# Fitting a nanobody to an acidic surface of transcription initiation factor IIB

A surface that mixes carboxylates, exposed backbone and nonpolar side chains poses a chemical problem: a binder must cover the hydrophobic groups while compensating any polar groups that it takes out of water. The site considered here, on a sequence from Acinetobacter transcription initiation factor IIB (possibly a single domain), was such a surface, formed by strands and acidic loops with lysines nearby.

Target sequence: MSKKKDKYSNEEYTQVLKDCPECGSDYVHEDGNNEESAVTCGDCGFEVVTNNVAKSKNKWNKIERN

Starting nanobody: EVQLVESGGGLVQTGGSLRLSCTASGSLLSFKNLGWYRQVPGTQYELVAGIGRGGTAFYEDSVKGRFTISRDNAKNTLYLQMNSLKPEDTGMYYCAGSEGALSSRSWGQGTQVTVSS

This is the structural model for those sequences.
Amino acid sequence: MSKKKDKYSNEEYTQVLKDCPECGSDYVHEDGNNEESAVTCGDCGFEVVTNNVAKSKNKWNKIERN
Amino acid sequence: EVQLVESGGGLVQTGGSLRLSCTASGSLLSFKNLGWYRQVPGTQYELVAGIGRGGTAFYEDSVKGRFTISRDNAKNTLYLQMNSLKPEDTGMYYCAGSEGALSSRSWGQGTQVTVSS
């Protein structure tokens, strides 16, 4: 089964989620699917919502942590 | 039930600017996340920008550097400053808020942004 529309790699789909960029919590999870995907902090509720699981994880991990 | 109302859309030339506002009928702090979404005719809704309760912001790649999301909790208002507008930014812009999880989002009715060549 070949899906040419999805340009994301298996590594992007399975990448480790960094701590929450807002509160620093390591209680981070993802939910949803490739129509509506979220990465969410279980402590403060900060979340990134996009239309692709890998894209949401990419955006979550690219937010600067200081 | 907190209601969200968008305003500030309009017709603008390429290279122009608009500032969108989203006013909540209650406290904006009831939302853990706020965001702007847009729908271009014939496409799915896409995230434009999001902001957390603590002010952490993130952007869709195509608008980063041109758009700025911000919030004023005292006025219960979320903003999107849109600079260097392009025709591909044309669409209906929606404000949405969530207390977490995908199952419960409050949406505004939208404000139209049209960018002419």

Residues are numbered sequentially along each chain, without an antibody numbering scheme. All structures, and every gain, loss or lack of change described here, were computational estimates rather than measurements.

At the start, the nanobody's binding loops, CDR1, CDR2 and CDR3, met the target strand from Gly45 to Val49, and CDR2 also reached target Pro21 and Glu22. Binder framework residues Glu60 and Asp61 formed salt bridges with target Lys55 and Lys59, respectively. Each mutant carried one or more swaps in the nanobody and was compared with its parent, the best design up to that point.

## CDR1 and CDR2 along the target strand

The first mutant was p.Asn33Leu + p.Phe58Glu. In CDR1, Asn33 had hydrogen-bonded to the backbone of target Gly45 and Glu47 and rested against target Phe46 and Glu47. In CDR2, Phe58 had covered target Phe46, Glu47, Val48 and Ile63. The predicted effect was strongly negative, and no reliable binding arrangement emerged. A carboxylate probably suited this nonpolar and acidic patch badly, although the loss of the Asn33 amide could also have contributed.

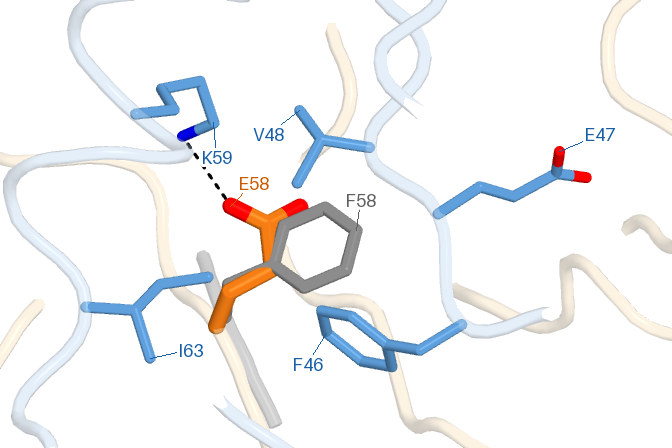
The p.Phe58Glu swap near target Phe46, Glu47, Val48 and Ile63, with the old side chain in gray, the new one in orange and target residues in blue. These views use one predicted model apiece and draw its polar contacts as dashes; the text goes by what most predictions agree on, which may be fewer bonds.

In p.Thr56Tyr, a phenol replaced a CDR2 side chain that had lain against target Pro21, Glu22 and Phe46, while its backbone bonded to that glutamate. This mutant was a far poorer predicted binder and could not be placed with confidence. The ring may have been too large for the space.

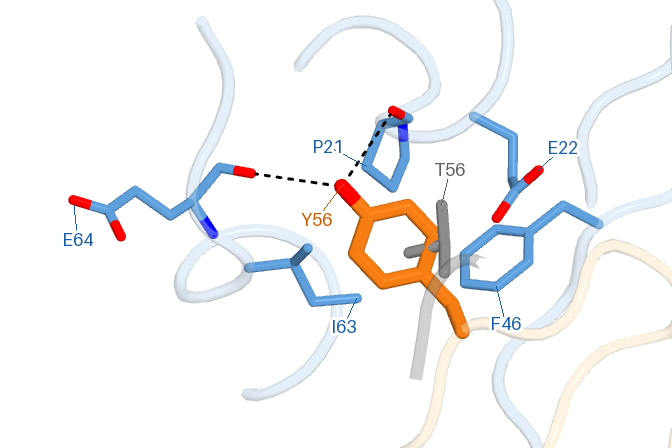
The p.Thr56Tyr swap beside target Pro21, Glu22 and Phe46.

The swap p.Phe58Lys put a positive charge where the ring had covered target Phe46, Glu47, Val48 and Ile63. Its predicted effect was large and negative, with the binding geometry left uncertain. Despite the target's acidity, a nonpolar contact seemed to matter more here than complementary charge.

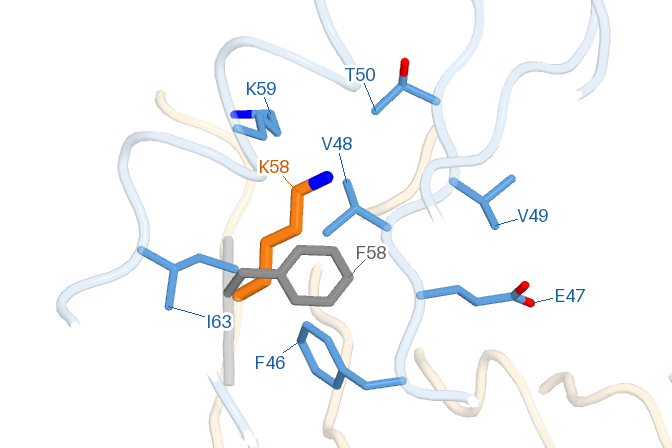
The p.Phe58Lys mutant laid onto the parent's pose, near target Phe46, Glu47, Val48 and Ile63.

With p.Asn33Ser, a hydroxyl replaced the amide that had bonded to the backbone of target Gly45 and Glu47. The mutant was a better predicted binder and became the parent. Ser33 still touched target Glu47 but lacked those hydrogen bonds, so its own contacts did not explain the gain. A smaller residue may have let the surrounding loops settle more favorably.

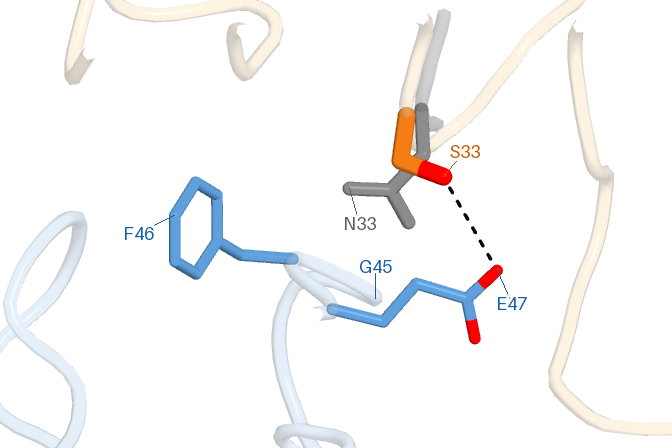
The p.Asn33Ser swap beside target Gly45, Phe46 and Glu47.

Next came p.Thr56Leu. In the new parent, Thr56 touched target Pro21, Glu22 and Phe46, and bonded to the glutamate through both backbone and hydroxyl. The predicted effect was negative. Leu56 preserved the packing and the backbone bond, but the hydroxyl bond disappeared, as did backbone bonds from binder Tyr45 to target Asn51 and from binder Arg53 to target Glu22. In this background, the extra nonpolar surface apparently did not repay those losses.

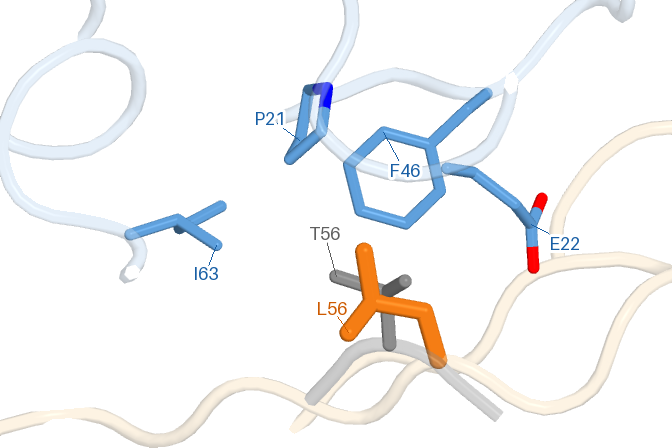
The p.Thr56Leu swap among target Pro21, Glu22, Phe46 and Ile63.

The mutant p.Gly52Ser + p.Phe58Tyr + p.Tyr59Val altered both ends of CDR2. Gly52 had grazed target Glu22 and Phe46, Phe58 had covered target Phe46, Val48 and Ile63, and the Tyr59 backbone had bonded to target Lys59. It was a much poorer predicted binder, without a dependable pose. The added hydroxyls may have crowded the interface, but no single swap could be blamed.

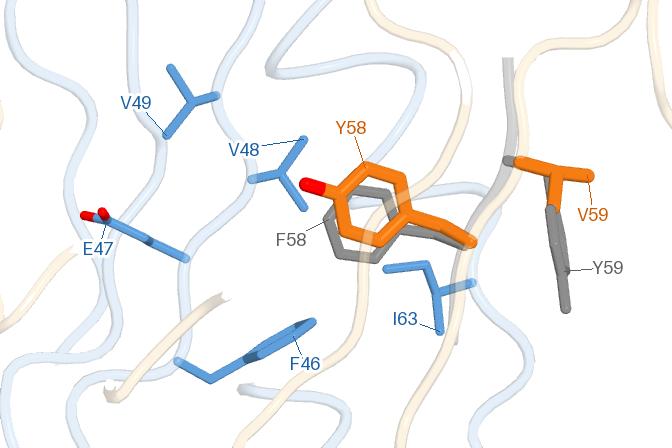
The p.Phe58Tyr and p.Tyr59Val swaps with target Phe46, Val48 and Ile63.

## The CDR3 margin and the neighboring loops

In CDR3, p.Leu102Asp replaced a leucine that had only brushed target Asp31, Gly32 and Glu36. The predicted effect was neutral, and the parent was retained. Asp102 found no lasting partner, and binder Ser33 lost its contact with target Glu47. Position 102 was probably exposed enough for a charge to remain in water.

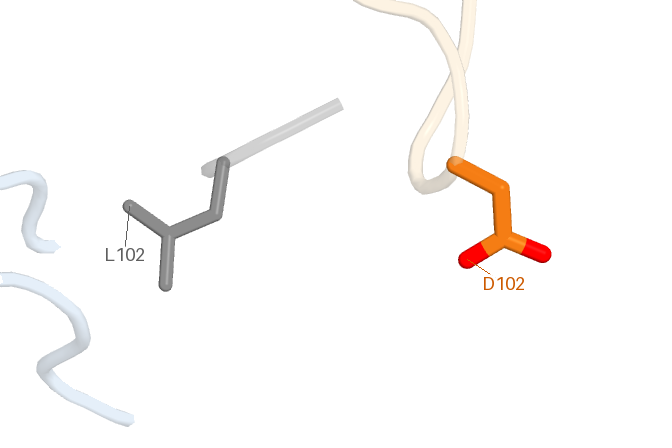
The p.Leu102Asp swap, with the parent laid onto the new pose and no target residue close enough to be drawn.

The pair p.Gly55Ser + p.Thr56Leu changed adjacent CDR2 residues whose backbones bonded to target Glu22, as did the Thr56 hydroxyl. The result was a poorer predicted binder. The backbone bonds survived, and binder Phe58 and Leu102 gained contacts with target Glu47 and Ala38, respectively. However, the hydroxyl bond and the link from binder Tyr45 to target Asn51 were again lost, suggesting that Ser55 did not offset the cost of Leu56.

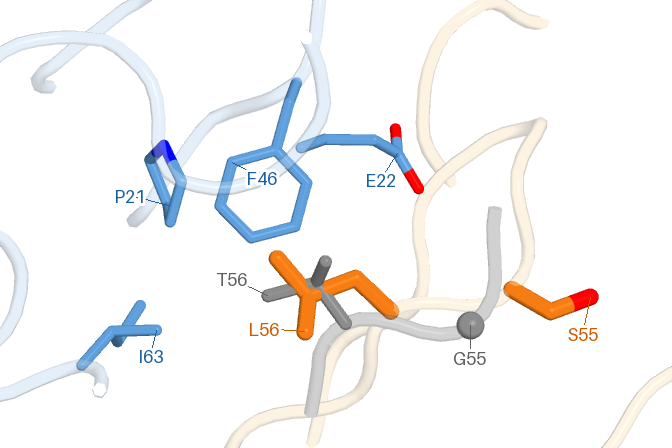
The p.Gly55Ser and p.Thr56Leu swaps near target Pro21, Glu22 and Phe46.

In p.Ser33Arg, a long cation replaced the serine resting against target Glu47. The predicted effect was strongly negative, and the complex could not be modelled reliably. Although arginine can pair with glutamate, this result and the earlier gain with serine suggested that position 33 had little room.

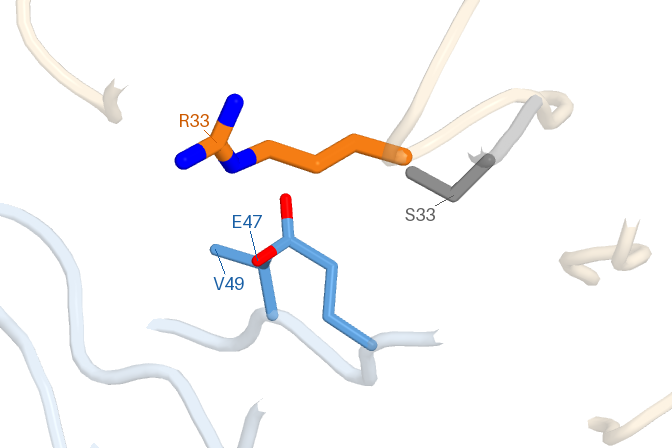
The p.Ser33Arg swap with target Glu47 and Val49.

The combination p.Gly54Pro + p.Tyr59Asn + p.Ala101Ser spanned CDR2 and CDR3, at residues whose backbones had bonded to target Glu22, Lys59 and Glu47, respectively. This was a far poorer predicted binder, with no trustworthy placement. Proline lacks an amide hydrogen and restricts the backbone, so it may have disrupted the turn around target Glu22, but its effect was not isolated.

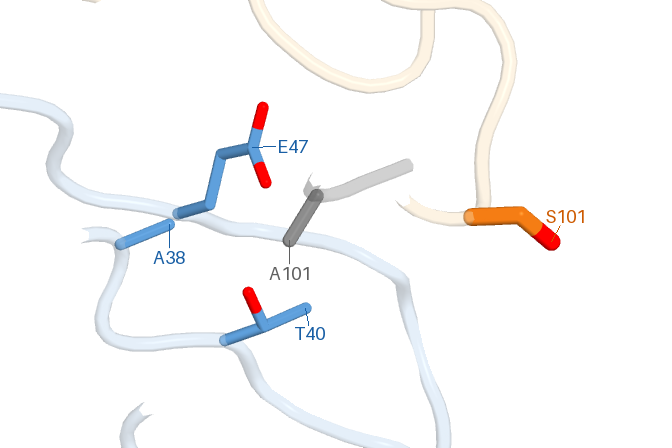
The p.Ala101Ser swap, with the mutant laid onto the parent's pose, near target Ala38, Thr40 and Glu47.

Another mutant combined p.Thr56Ala + p.Phe58Trp + p.Arg105Met. Thr56 and Phe58 had both met target Phe46 and its surroundings, while Arg105 in CDR3 had formed salt bridges with target Glu36 and Glu47 and touched target Val49. A large negative effect was predicted, and the pose was unresolved. Reduced contact at position 56, excess bulk at 58 and lost charge pairing were all plausible causes.

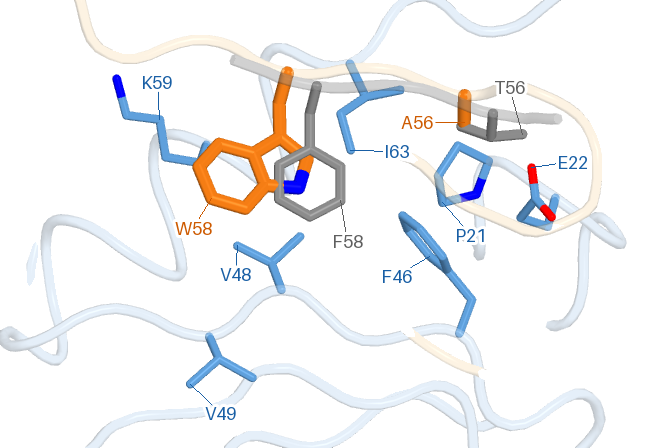
The p.Thr56Ala and p.Phe58Trp swaps among target Pro21, Glu22, Phe46, Val48 and Ile63.

## CDR2 and CDR3 around target Glu22 and Glu47

In p.Gly54Met + p.Leu102Phe, larger side chains replaced the glycine whose backbone bonded to target Glu22 and the leucine that skimmed target Asp31, Gly32 and Glu36. The predicted effect was positive, and both swaps were carried forward. Met54 kept the backbone bond and added packing against target Glu22, whereas Phe102 made no persistent contact. The new packing offered a likely explanation, although the swaps were not tested separately.

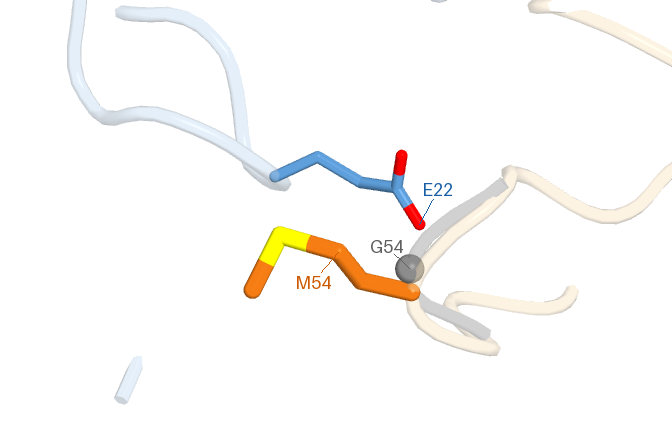
The p.Gly54Met swap beside target Glu22.

The mutant p.Met54Lys + p.Ser104Glu exchanged that methionine, lying on target Glu22, and a CDR3 serine with no stable partner. It was a poorer predicted binder. Lys54 retained the methionine's contacts without forming a salt bridge, and binder Ser33 gained contact with target Phe46 and a bond to the backbone of target Glu47. These contacts did not account for the decline.

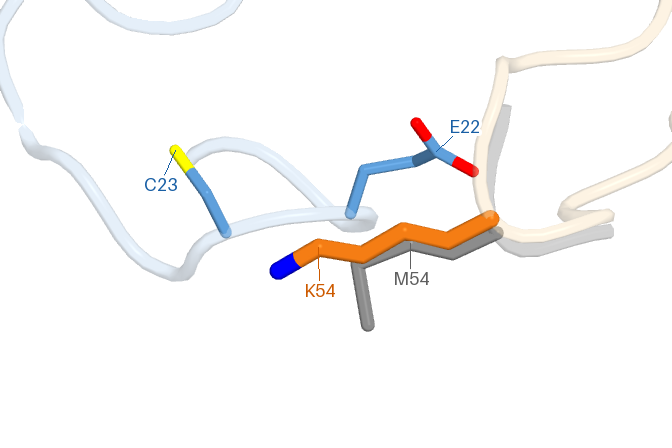
The p.Met54Lys swap near target Glu22 and Cys23.

In p.Arg53Ala + p.Thr56Leu + p.Ser98Lys, the two original CDR2 residues had hydrogen-bonded to target Glu22, while Ser98 in CDR3 had scarcely reached target Glu47. Predicted binding was essentially unchanged, so the parent stayed. Ala53 and Leu56 kept their backbone bonds, and Lys98 lay against target Glu47 in a salt bridge. Other contacts shifted: binder Lys32 gained a bond to the backbone of target Asp43, while binder Phe58 left target Ile63. Such gains and losses, including that of the Thr56 hydroxyl, may have cancelled.

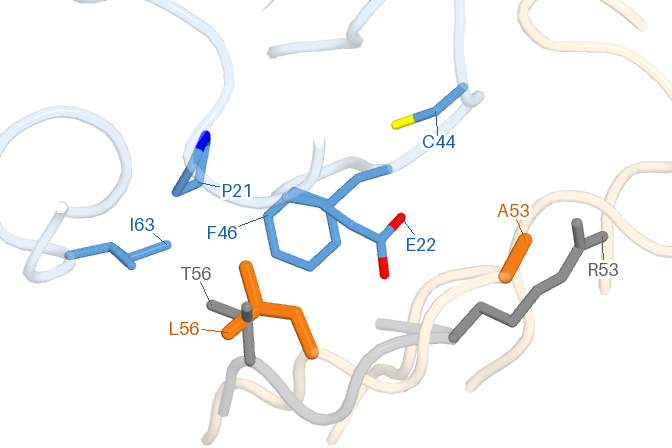
The p.Arg53Ala and p.Thr56Leu swaps with target Pro21, Glu22, Cys44 and Phe46.

The pair p.Arg53Ala + p.Phe58Val shortened the arginine whose backbone bonded to target Glu22 and removed the ring covering target Phe46, Val48 and Ile63. Here the predicted effect was negative. Ala53 maintained the bond, and Val58 reached target Val48 and Ile63 but no longer target Phe46. Either the reduced cover of that ring or the removal of a positive charge near an acidic loop could have been responsible.

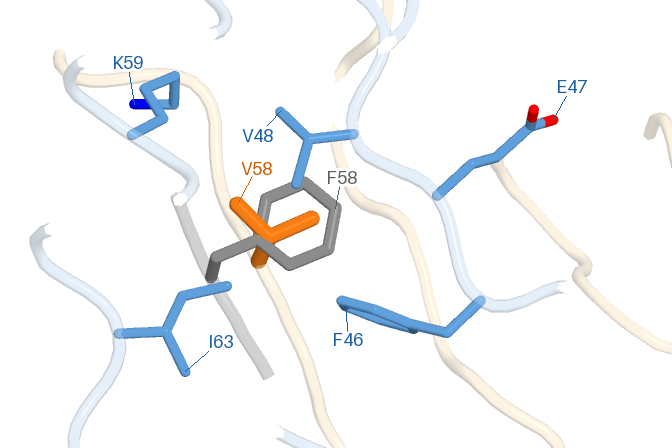
The p.Phe58Val swap near target Phe46, Val48 and Ile63.

The mutant p.Thr56Leu + p.Phe58Val + p.Ser98Lys replaced the threonine bonded to target Glu22, the ring over target Phe46, Val48 and Ile63, and the serine close to target Glu47. It proved a better predicted binder and became the parent. Leu56 and Val58 both touched target Phe46, and Lys98 formed a salt bridge with target Glu47. Binder Lys32 bonded to the backbone of target Asp43, binder Ala101 met target Gly42, and binder Leu47 replaced binder Arg105 against target Val49. Since Leu56 and Val58 had each appeared in poorer mutants, their value probably depended on context, perhaps on the altered fit that accompanied Lys98.

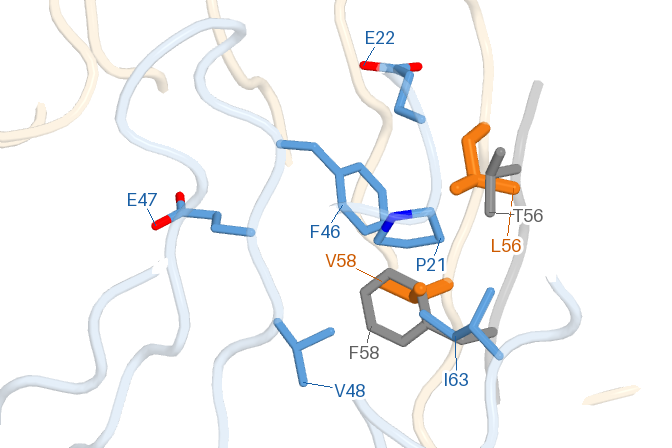
The p.Thr56Leu and p.Phe58Val swaps among target Pro21, Glu22, Phe46 and Val48.

## Contacts with the target's cysteine-bearing loops

In CDR1, p.Lys32Asn shortened a side chain that had bonded to the backbone of target Asp43 and lain along target Cys44 and Gly45. A negative effect was predicted. Asn32 made only glancing contact with target Cys44, Gly45 and Phe46, probably because it lacked the reach of lysine.

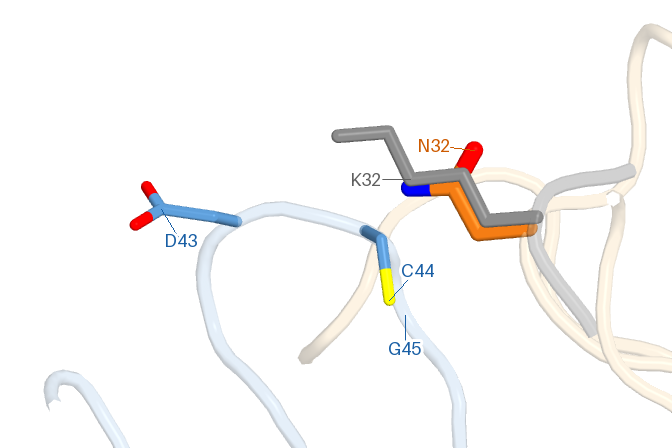
The p.Lys32Asn swap beside target Asp43, Cys44 and Gly45.

The single swap p.Gly52Ser added a side chain where glycine had lightly touched target Glu22 and Phe46. The mutant was a poorer predicted binder. Ser52 contacted both residues and hydrogen-bonded to the glutamate, but the backbones of binder Gly55 and Leu56 lost their bonds to it, and binder Phe102 left target His29. The hydroxyl apparently competed with the loop's own backbone for the carboxylate.

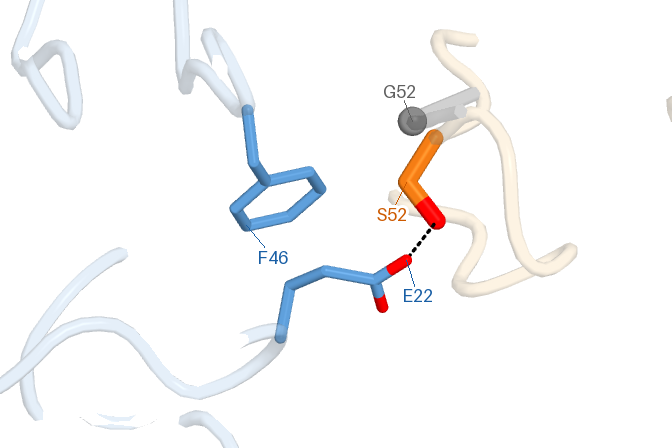
The p.Gly52Ser swap with target Glu22 and Phe46.

## The interface as a whole

The best design carried p.Asn33Ser + p.Gly54Met + p.Thr56Leu + p.Phe58Val + p.Ser98Lys + p.Leu102Phe. It was a far better predicted binder than the starting nanobody, and its interface was modelled with confidence.

Final sequence: EVQLVESGGGLVQTGGSLRLSCTASGSLLSFKSLGWYRQVPGTQYELVAGIGRMGLAVYEDSVKGRFTISRDNAKNTLYLQMNSLKPEDTGMYYCAGKEGAFSSRSWGQGTQVTVSS

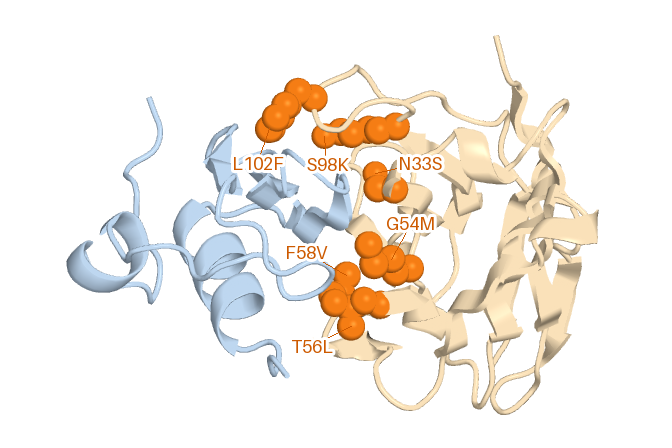
The whole final complex, with the target in pale blue, the binder in pale orange and the side chains that differ from the start as orange spheres.

The predictions favored a CDR2 turn that held target Glu22 through the backbone of binder positions 54 to 56, with glycine at 52 and methionine at 54. Beside it, the moderately sized nonpolar side chains of Leu56 and Val58 covered target Phe46, a pairing tested only together with Lys98. In CDR1, they favored a small serine at 33, which in the final model hydrogen-bonded to target Glu47, and a lysine at 32 long enough to reach the backbone of target Asp43.

Complementary charges surrounded this center. Binder Lys98 paired with target Glu47, binder Arg105 with target Glu36 and Glu47, and binder Glu60 and Asp61 with target Lys55 and Lys59. Binder position 102 appeared tolerant, although its phenylalanine ultimately rested on target His29, Thr40 and Gly42.

Single swaps argued against arginine at binder position 33, tyrosine at 56, lysine at 58, asparagine at 32 and serine at 52. Glutamate or larger rings at 58, and proline or lysine at 54, were disfavored only in combinations. Overall, the predictions favored compact side chains against the target strand, an undisturbed backbone grip on target Glu22, and charges placed where they could reach a partner without intruding on the nonpolar patch.